Greasy groove, acidic rim: fitting a nanobody to a NifU C-terminal domain

The target is the C-terminal domain of a bacterial NifU protein, a family that helps assemble iron-sulfur clusters. The site poses a mixed chemical problem. Helices supply a greasy patch, which wants apolar side chains and no stranded polar groups. Next to it lies a more polar rim with an acidic residue and exposed backbone, which wants hydrogen bonds and positive charge. A binder has to satisfy both at once.

Target: MIEKIEKALKEIRPSLQADGGDVEFVSVENGIVKVRLTGACGGCPMSQMTLKQGIEKFVKKAVPEILSVEAV

Starting nanobody: QVQLQESGGGLVQAGGSLRLSCTYSGQTSDINRLGWFRQAPGKERETVATIMVILDLEQYADAVKGRFTISRDNAKDTVYLEMNSLKPEDTAVYYCASALLESPGGRFTNWGQGTQVTVSS

Folding the sequences together gives this model.
Amino acid sequence: MIEKIEKALKEIRPSLQADGGDVEFVSVENGIVKVRLTGACGGCPMSQMTLKQGIEKFVKKAVPEILSVEAV
Amino acid sequence: QVQLQESGGGLVQAGGSLRLSCTYSGQTSDINRLGWFRQAPGKERETVATIMVILDLEQYADAVKGRFTISRDNAKDTVYLEMNSLKPEDTAVYYCASALLESPGGRFTNWGQGTQVTVSS
Repeated sequence: MIEKIEKALKEIRPSLQADGGDVEFVSVENGIVKVRLTGACGGCPMSQMTLKQGIEKFVKKAVPEILSVEAV
Repeated sequence: QVQLQESGGGLVQAGGSLRLSCTYSGQTSDINRLGWFRQAPGKERETVATIMVILDLEQYADAVKGRFTISRDNAKDTVYLEMNSLKPEDTAVYYCASALLESPGGRFTNWGQGTQVTVSS
């Protein structure tokens, strides 16, 4: 599970880095994936909620077993 | 290099609808964002809507939220702007643009030639 989650996040990172931000895997507990959003994504006009929801949709598509993605 | 070509502009009455299309070609795997921008006479060019390709995340200018929809068809390498409830203030030249993964600060660097949208009262 963790390996698949990290792989999915690795696919997203180049696009976030192009916008001046990044995403970091923190943990997964009870199907809840915790990530850290950094850089411009942390202070970006696009809300962290909108970005979190986009990441969640992408990760669920790759790893259907998860329940949600939360920013820490 | 990415090439972009807009189509679908025209004259429409206020309250009407119009769909713009933008076909992109070239090194399309390098695209991070696609976007629609507009420039009215005497005004600075402004962002209308963008989409981040990998996450399909849409962003809209406040002036068009609820009226315009950006969408993408991967099979046709085409991005659309569906414009509803058009107002005379939406009159502008509309541009399609792309920002590449390698673009510093996420800047849009590749632009189409523009398509005129005119909304009559």

Residues are numbered sequentially along each chain, not by an antibody scheme. Structures and outcomes alike are computed: each effect is read from a structure prediction model's interface score, and no experiment has confirmed any of them.

In the starting model, binder L55 and L57 (CDR2) cover the greasy patch around target I12, L51, G54, I55 and F58, with I54 also on F58. Binder N32 and R33 (CDR1) serve the rim at target S15 and D19. In CDR3, L101 rests on target P14 and S15, and the backbone of G106 hydrogen-bonds to the backbone of A18. Each mutant below is compared with the parent sequence, meaning the best design so far.

Problem: L101W/G106I puts larger side chains at two CDR3 positions. Is this mutant a gain or a loss for binding?

Solution: Seemingly a loss, and a large one by prediction, so the parent sequence stays. In the parent, L101 sits against target P14 and S15, and G106 makes its backbone bond to A18. The mutant has no reliably modelled placement, so its new contacts can't be read. Added bulk at both positions may be hard to accommodate, but the swaps aren't separated.

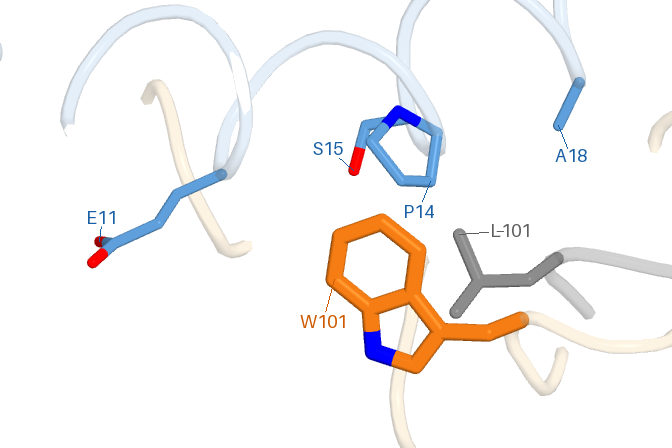
L101W in orange over the old leucine in gray, with target E11, P14, S15 and A18 in blue. In every panel, a dashed line is a polar contact in that particular model; the discussion ignores those that don't recur across predictions.

Problem: N32L/G105P changes a polar CDR1 residue and a CDR3 glycine. Is binding to the target tightened or loosened?

Solution: Loosened, by the look of it, with a large predicted drop; the parent sequence is kept. N32 hydrogen-bonds to target S15, including its backbone, and to D19, while G105 only grazes A18. The model finds no trustworthy pose for the mutant. Leucine's side chain can't hydrogen-bond, which plausibly hurts at this polar rim, though the proline may contribute too.

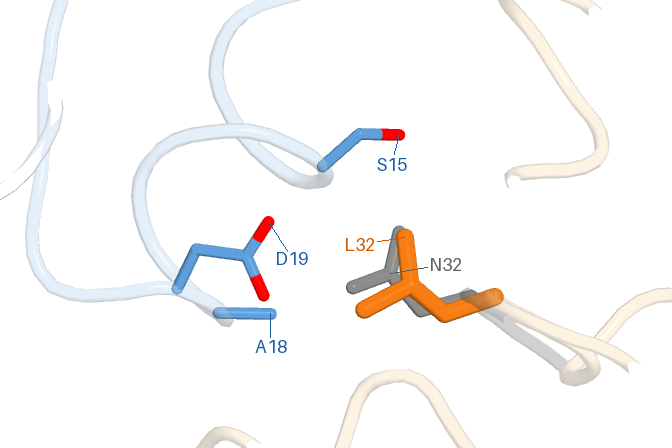
N32L beside target S15, A18 and D19.

Problem: E58P/L101G alters a CDR2 residue with no steady target contact and trims the CDR3 leucine to glycine. Would one expect it to bind less well than the parent sequence?

Solution: Yes, weaker binding is predicted, by a clear margin, and the parent sequence stands. L101 loses its hold on target P14 and S15, leaving G101 with only a slight touch on A18. L57 also loses its contact with G54. Position 58 has no steady contact before or after. The missing apolar side chain at 101 is a likely factor, but the pair can't be split.

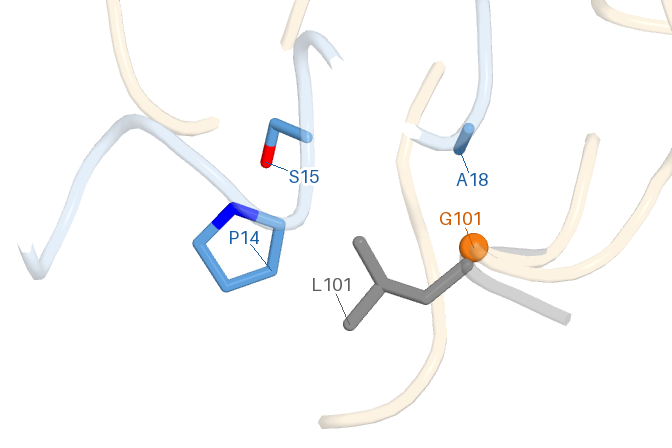
L101G beside target P14, S15 and A18.

Problem: M52D/Q59F places an acid and an aromatic ring in CDR2. Is the complex with the target more or less stable?

Solution: Less stable, and by a wide margin in the prediction, so nothing is carried forward. M52 lightly touches target S15, L16 and D19, and Q59 rests on M46. The mutant's pose is too uncertain to show what replaces those contacts. One plausible cost is a new negative charge close to D19, which is also negative; the effect of Q59F remains unknown.

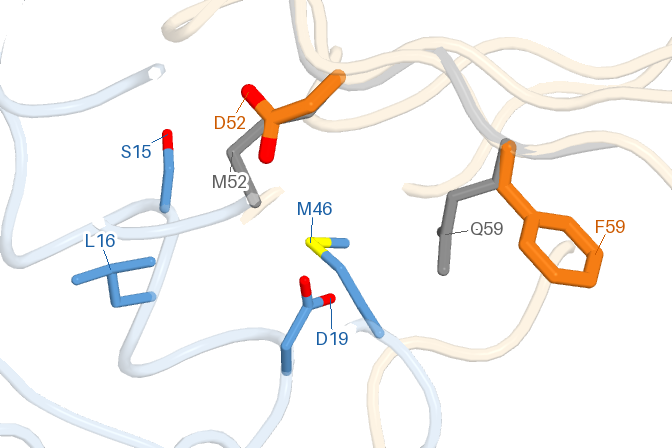
M52D and Q59F, laid onto the earlier design's pose, with target S15, L16, D19 and M46.

Problem: D30S/G105I removes an acid from CDR1 and gives a CDR3 glycine an apolar side chain. Is this mutant a gain or a loss?

Solution: Seemingly a gain, with clearly better predicted binding, and it becomes the new parent sequence. G105 merely brushes target A18, whereas I105 sits against D19 and G20. N32 also picks up contact with A18. Residue 30 touches nothing steadily in either version. The larger side chain at 105 offers more contact surface, which may help, though the gain belongs to the pair.

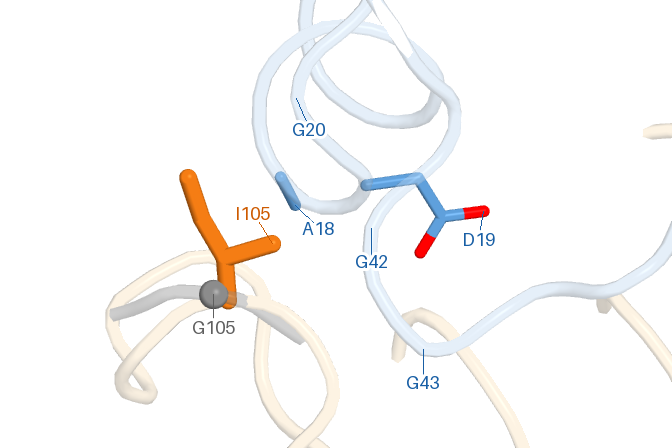
G105I beside target A18, D19, G20, G42 and G43.

Problem: L55T/L100T exchanges two leucines, one in CDR2 and one in CDR3, for smaller, more polar threonines. Is binding tightened or loosened?

Solution: Loosened, it seems, and the predicted loss is large; the parent sequence remains. L55 lies in the greasy patch against target I12, G54, I55 and F58, while L100 has no steady target contact. No dependable pose emerges for the mutant. Threonine is a poorer match for apolar surroundings, so L55T is a reasonable suspect, but L100T isn't ruled out.

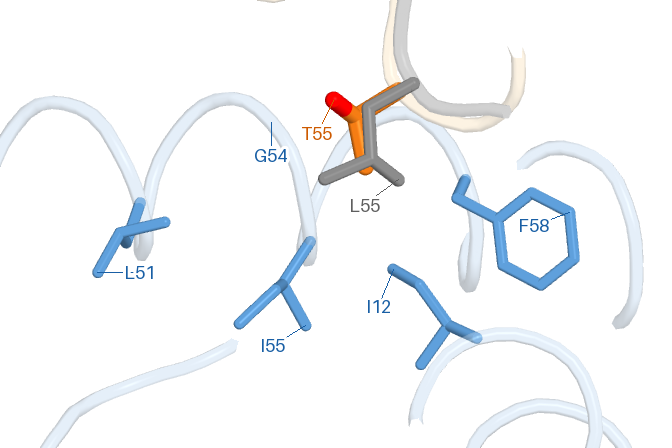
L55T beside target I12, L51, G54, I55 and F58.

Problem: Q59Y/L101W adds an aromatic ring in CDR2 and another in CDR3. Does this mutant bind less well than the parent sequence?

Solution: Yes, much weaker binding is predicted, and both swaps are dropped. In the parent, Q59 makes only light contact with target C44, P45 and M46, and L101 sits on P14 and S15. The new arrangement isn't modelled with confidence. Two bulky rings may fit poorly, yet the contacts can't show which one matters more.

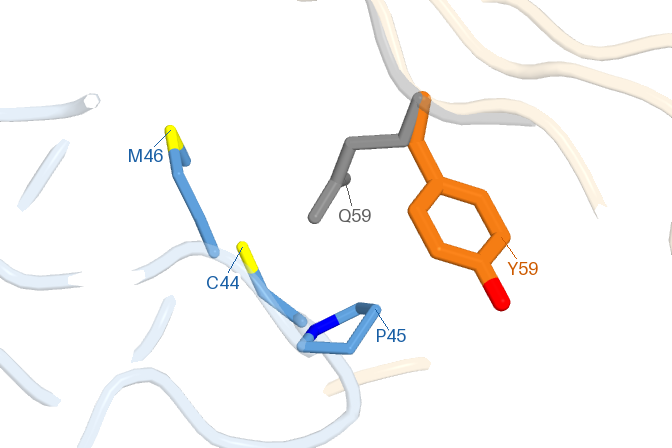
Q59Y, laid onto the earlier design's pose, with target C44, P45 and M46.

Problem: R33K/E102T trades one positive CDR1 side chain for another and replaces a CDR3 acid with threonine. Is the complex more or less stable?

Solution: More stable, according to the prediction, by a clear step; this is the new parent sequence. K33 keeps the salt bridge to target D19 and now lies against it too, and M52 gains contact with D19. There are costs: N32 loses its hydrogen bond to D19 and its contact with A18, and L57 loses G54. Residue 102 has no steady contact. Retained positive charge fits the tolerance for lysine, but the contacts don't fully explain the improvement.

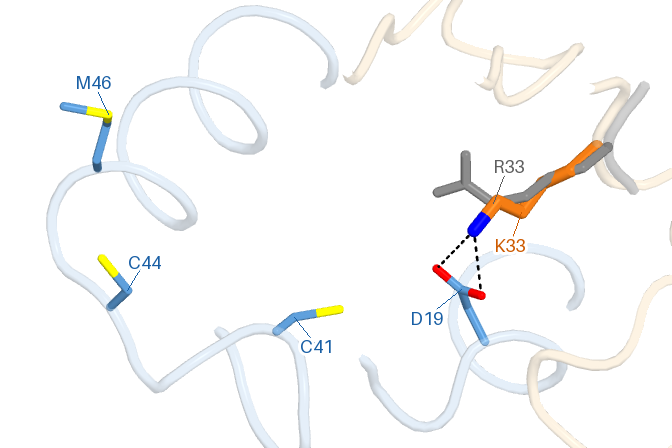
R33K beside target D19, C41, C44 and M46.

Problem: I54N/L101F makes a CDR2 residue polar and enlarges the CDR3 leucine to an aromatic. Is it a gain or a loss?

Solution: Seemingly a loss, a clear one in the prediction, and the parent sequence holds. I54 leaves target F58, and N54 hydrogen-bonds to S15 instead. F101 actually touches more, reaching P14, S15 and A18. Meanwhile L55 loses G54, I55 and F58. Placing a polar side chain where an apolar one met F58 may weaken the greasy contact, though F101 may share the blame.

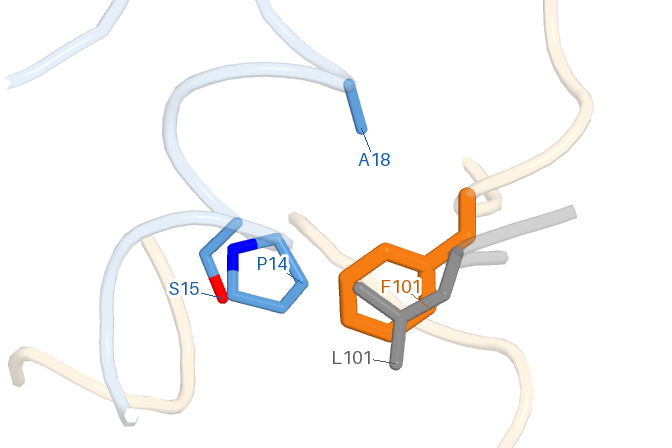
L101F beside target P14, S15 and A18.

Problem: L55V/I105F shortens a CDR2 leucine and enlarges the CDR3 isoleucine. Is binding tightened or loosened?

Solution: Loosened, by the look of it, and heavily so in the prediction; neither swap is kept. V55 still meets target I12 and G54 but no longer I55 or F58. F105 loses steady contact with D19 and G20, while I54 gains S15. Valine's smaller side chain may simply cover less of the patch, but the loss at 105 is mixed in.

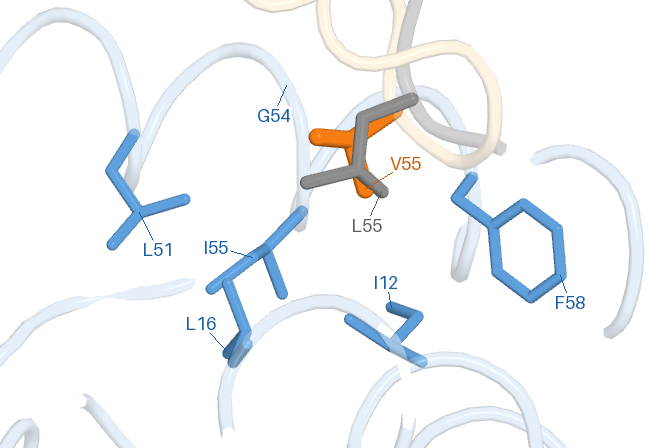
L55V beside target I12, L16, L51, G54, I55 and F58.

Problem: N32Y/E58P brings an aromatic ring with a hydroxyl to CDR1 and a proline to CDR2. Would one expect weaker binding than the parent sequence?

Solution: No; better binding is predicted, by a clear margin, and the mutant becomes the parent sequence. N32 works mainly on target S15. Y32 touches S15, A18 and D19, and its side chain hydrogen-bonds to D19 and to the backbone of A18. L57 regains G54, and L101 shifts from S15 to P14, while I105 slips to light contact. Residue 58 just grazes T50 throughout. Tyrosine can offer apolar surface and a hydrogen bond together, a plausible advantage here, though E58P may also contribute.

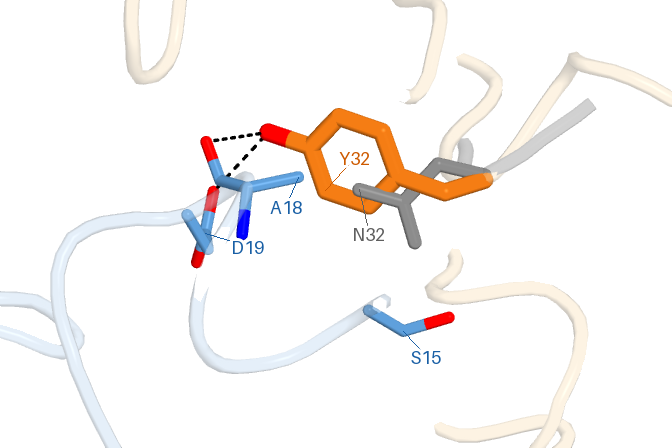
N32Y beside target S15, A18 and D19.

Problem: L57Y/G106Y puts a tyrosine in CDR2 and another in CDR3. Is the complex more or less stable?

Solution: Less stable, with a large predicted penalty, so the parent sequence stays. Y57 gains contact with target S47, including a hydrogen bond to its backbone, but gives up G54. Y106 loses the backbone bond to A18. Y32 also loses its own bond to the A18 backbone and its packing on D19, and L55 leaves G54. One new hydrogen bond apparently doesn't repay these losses.

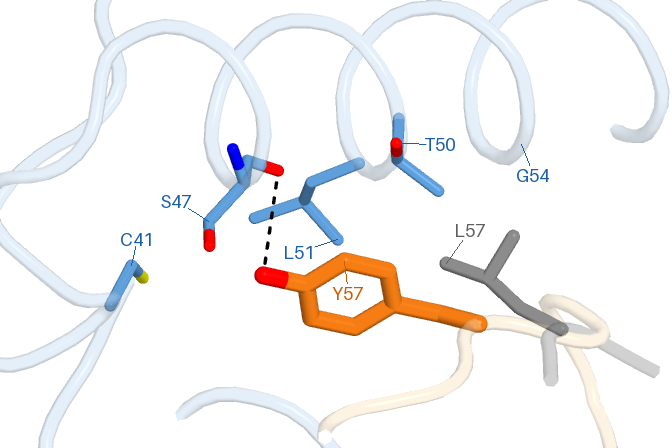
L57Y beside target C41, S47, T50, L51 and G54.

Problem: Y32L/I105E removes the CDR1 tyrosine and puts an acid in CDR3. Is this mutant a gain or a loss?

Solution: Seemingly a loss, and a large one by prediction; the parent sequence is unchanged. Y32 holds target S15, A18 and D19, with two hydrogen bonds among them, while I105 lightly touches Q17 through G20. The mutant's pose can't be relied on. Leucine can't replace the side-chain hydrogen bonds, and a negative E105 may be unwelcome near D19. Either could matter.

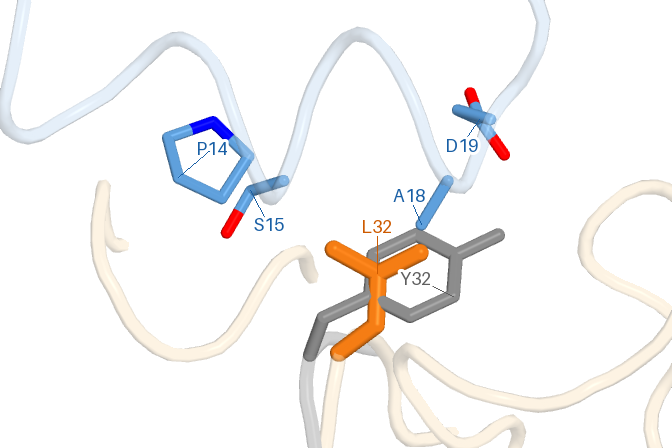
Y32L, laid onto the earlier design's pose, with target P14, S15, A18 and D19.

Problem: Y32L/I105L keeps both positions apolar. Is binding tightened or loosened?

Solution: Loosened, apparently, and again by a large predicted amount; the parent sequence is retained. This time the contacts are readable. L32 still covers target S15 and A18 but loses D19 and both hydrogen bonds. K33 no longer packs on D19, and L101 moves from P14 to S15. L105 touches the target as lightly as I105 did. The lost polar contacts at 32 look the likelier cause, without proof.

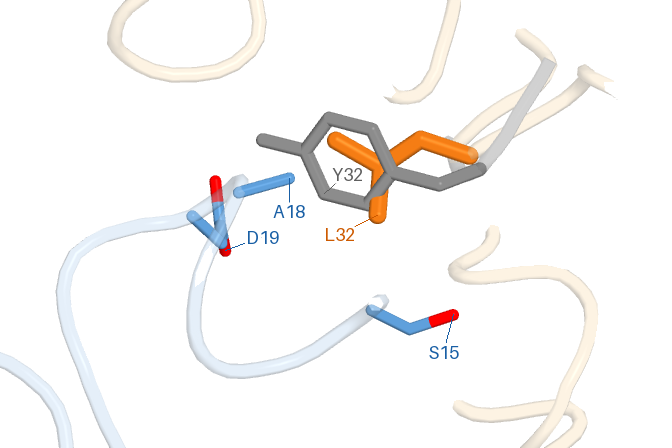
Y32L beside target S15, A18 and D19.

Problem: Y32V/L57Y pairs a small apolar residue in CDR1 with a tyrosine in CDR2. Does it bind less well than the parent sequence?

Solution: Yes, far weaker binding is predicted, and neither swap advances. Y32's contacts and hydrogen bonds at target A18 and D19 are at stake, as is L57's packing on T50, L51 and G54. No confident pose shows what survives. Valine is smaller than tyrosine and has no side-chain hydrogen bond to offer, which may explain part of the loss.

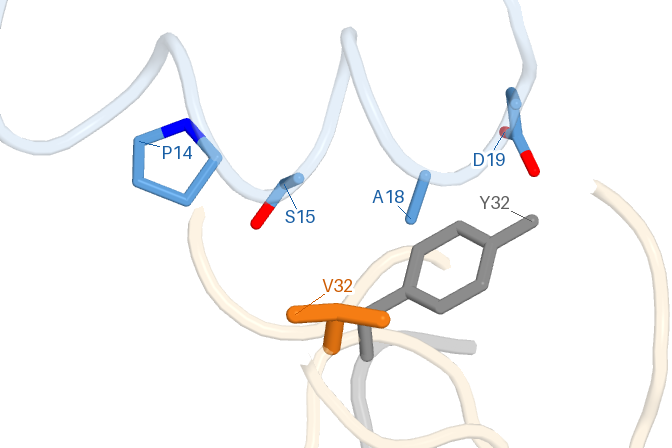
Y32V beside target P14, S15, A18 and D19.

Problem: Y32K/L101R introduces two positive charges, one in CDR1 and one in CDR3. Is the complex more or less stable?

Solution: Less stable, by a large margin in the prediction, and the parent sequence stays. Y32 contacts target S15, A18 and D19, and L101 rests on P14. The model gives no firm placement for the replacements. Lysine near D19 might look attractive, so the contacts don't explain that half; a charged arginine is a doubtful substitute for leucine against proline.

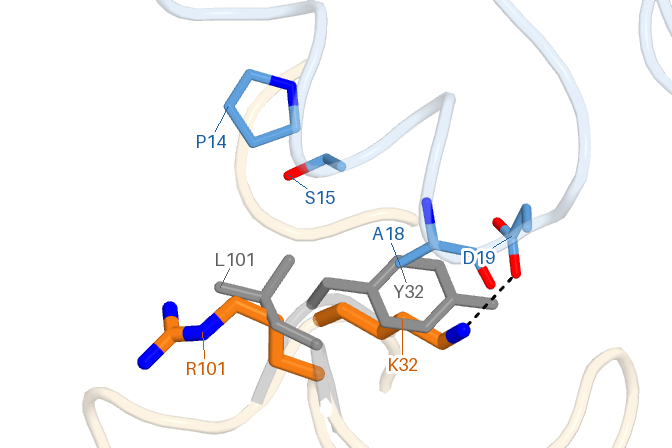
Y32K and L101R beside target P14, S15, A18 and D19.

The best design is therefore the N32Y/E58P mutant, which also carries D30S, G105I, R33K and E102T. Its binding is predicted to be far better than the starting nanobody's, with a confidently modelled interface.

Final design: QVQLQESGGGLVQAGGSLRLSCTYSGQTSSIYKLGWFRQAPGKERETVATIMVILDLPQYADAVKGRFTISRDNAKDTVYLEMNSLKPEDTAVYYCASALLTSPIGRFTNWGQGTQVTVSS

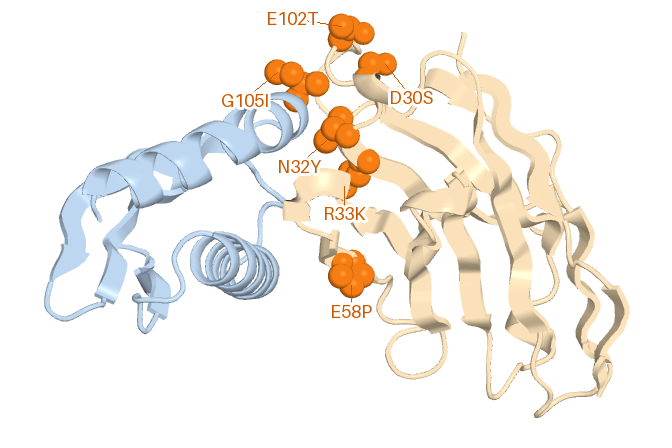
The whole final complex, with the target in pale blue, the binder in pale orange and the side chains that differ from the start as orange spheres.

What does this target want from a binder? The predictions favor apolar side chains in CDR2 over the greasy patch: L55 against I12, G54, I55 and F58, L57 against T50, L51 and G54, and I54 on F58. Threonine or valine at 55, tyrosine at 57 and asparagine at 54 all appear in losing pairs. At the rim, they favor a positive residue at 33 for D19, where arginine and lysine both form the salt bridge, and a tyrosine at 32 that reaches S15, A18 and D19. Leucine, valine and lysine at 32 all come with large predicted losses.

In CDR3, leucine at 101 is the safest choice: glycine, phenylalanine, tryptophan and arginine all accompany losses, even though phenylalanine gains contacts. Glycine at 106 keeps its backbone bond to A18, and isoleucine at 105 is favored over the alternatives tried. It also seems wise to avoid an acid at 52 or 105, near D19, and aromatics at 59. Because every mutant combines two swaps, these are leanings for single positions, not proofs. Proline at 58 shows why: it appears once in a losing pair and once in a winning one.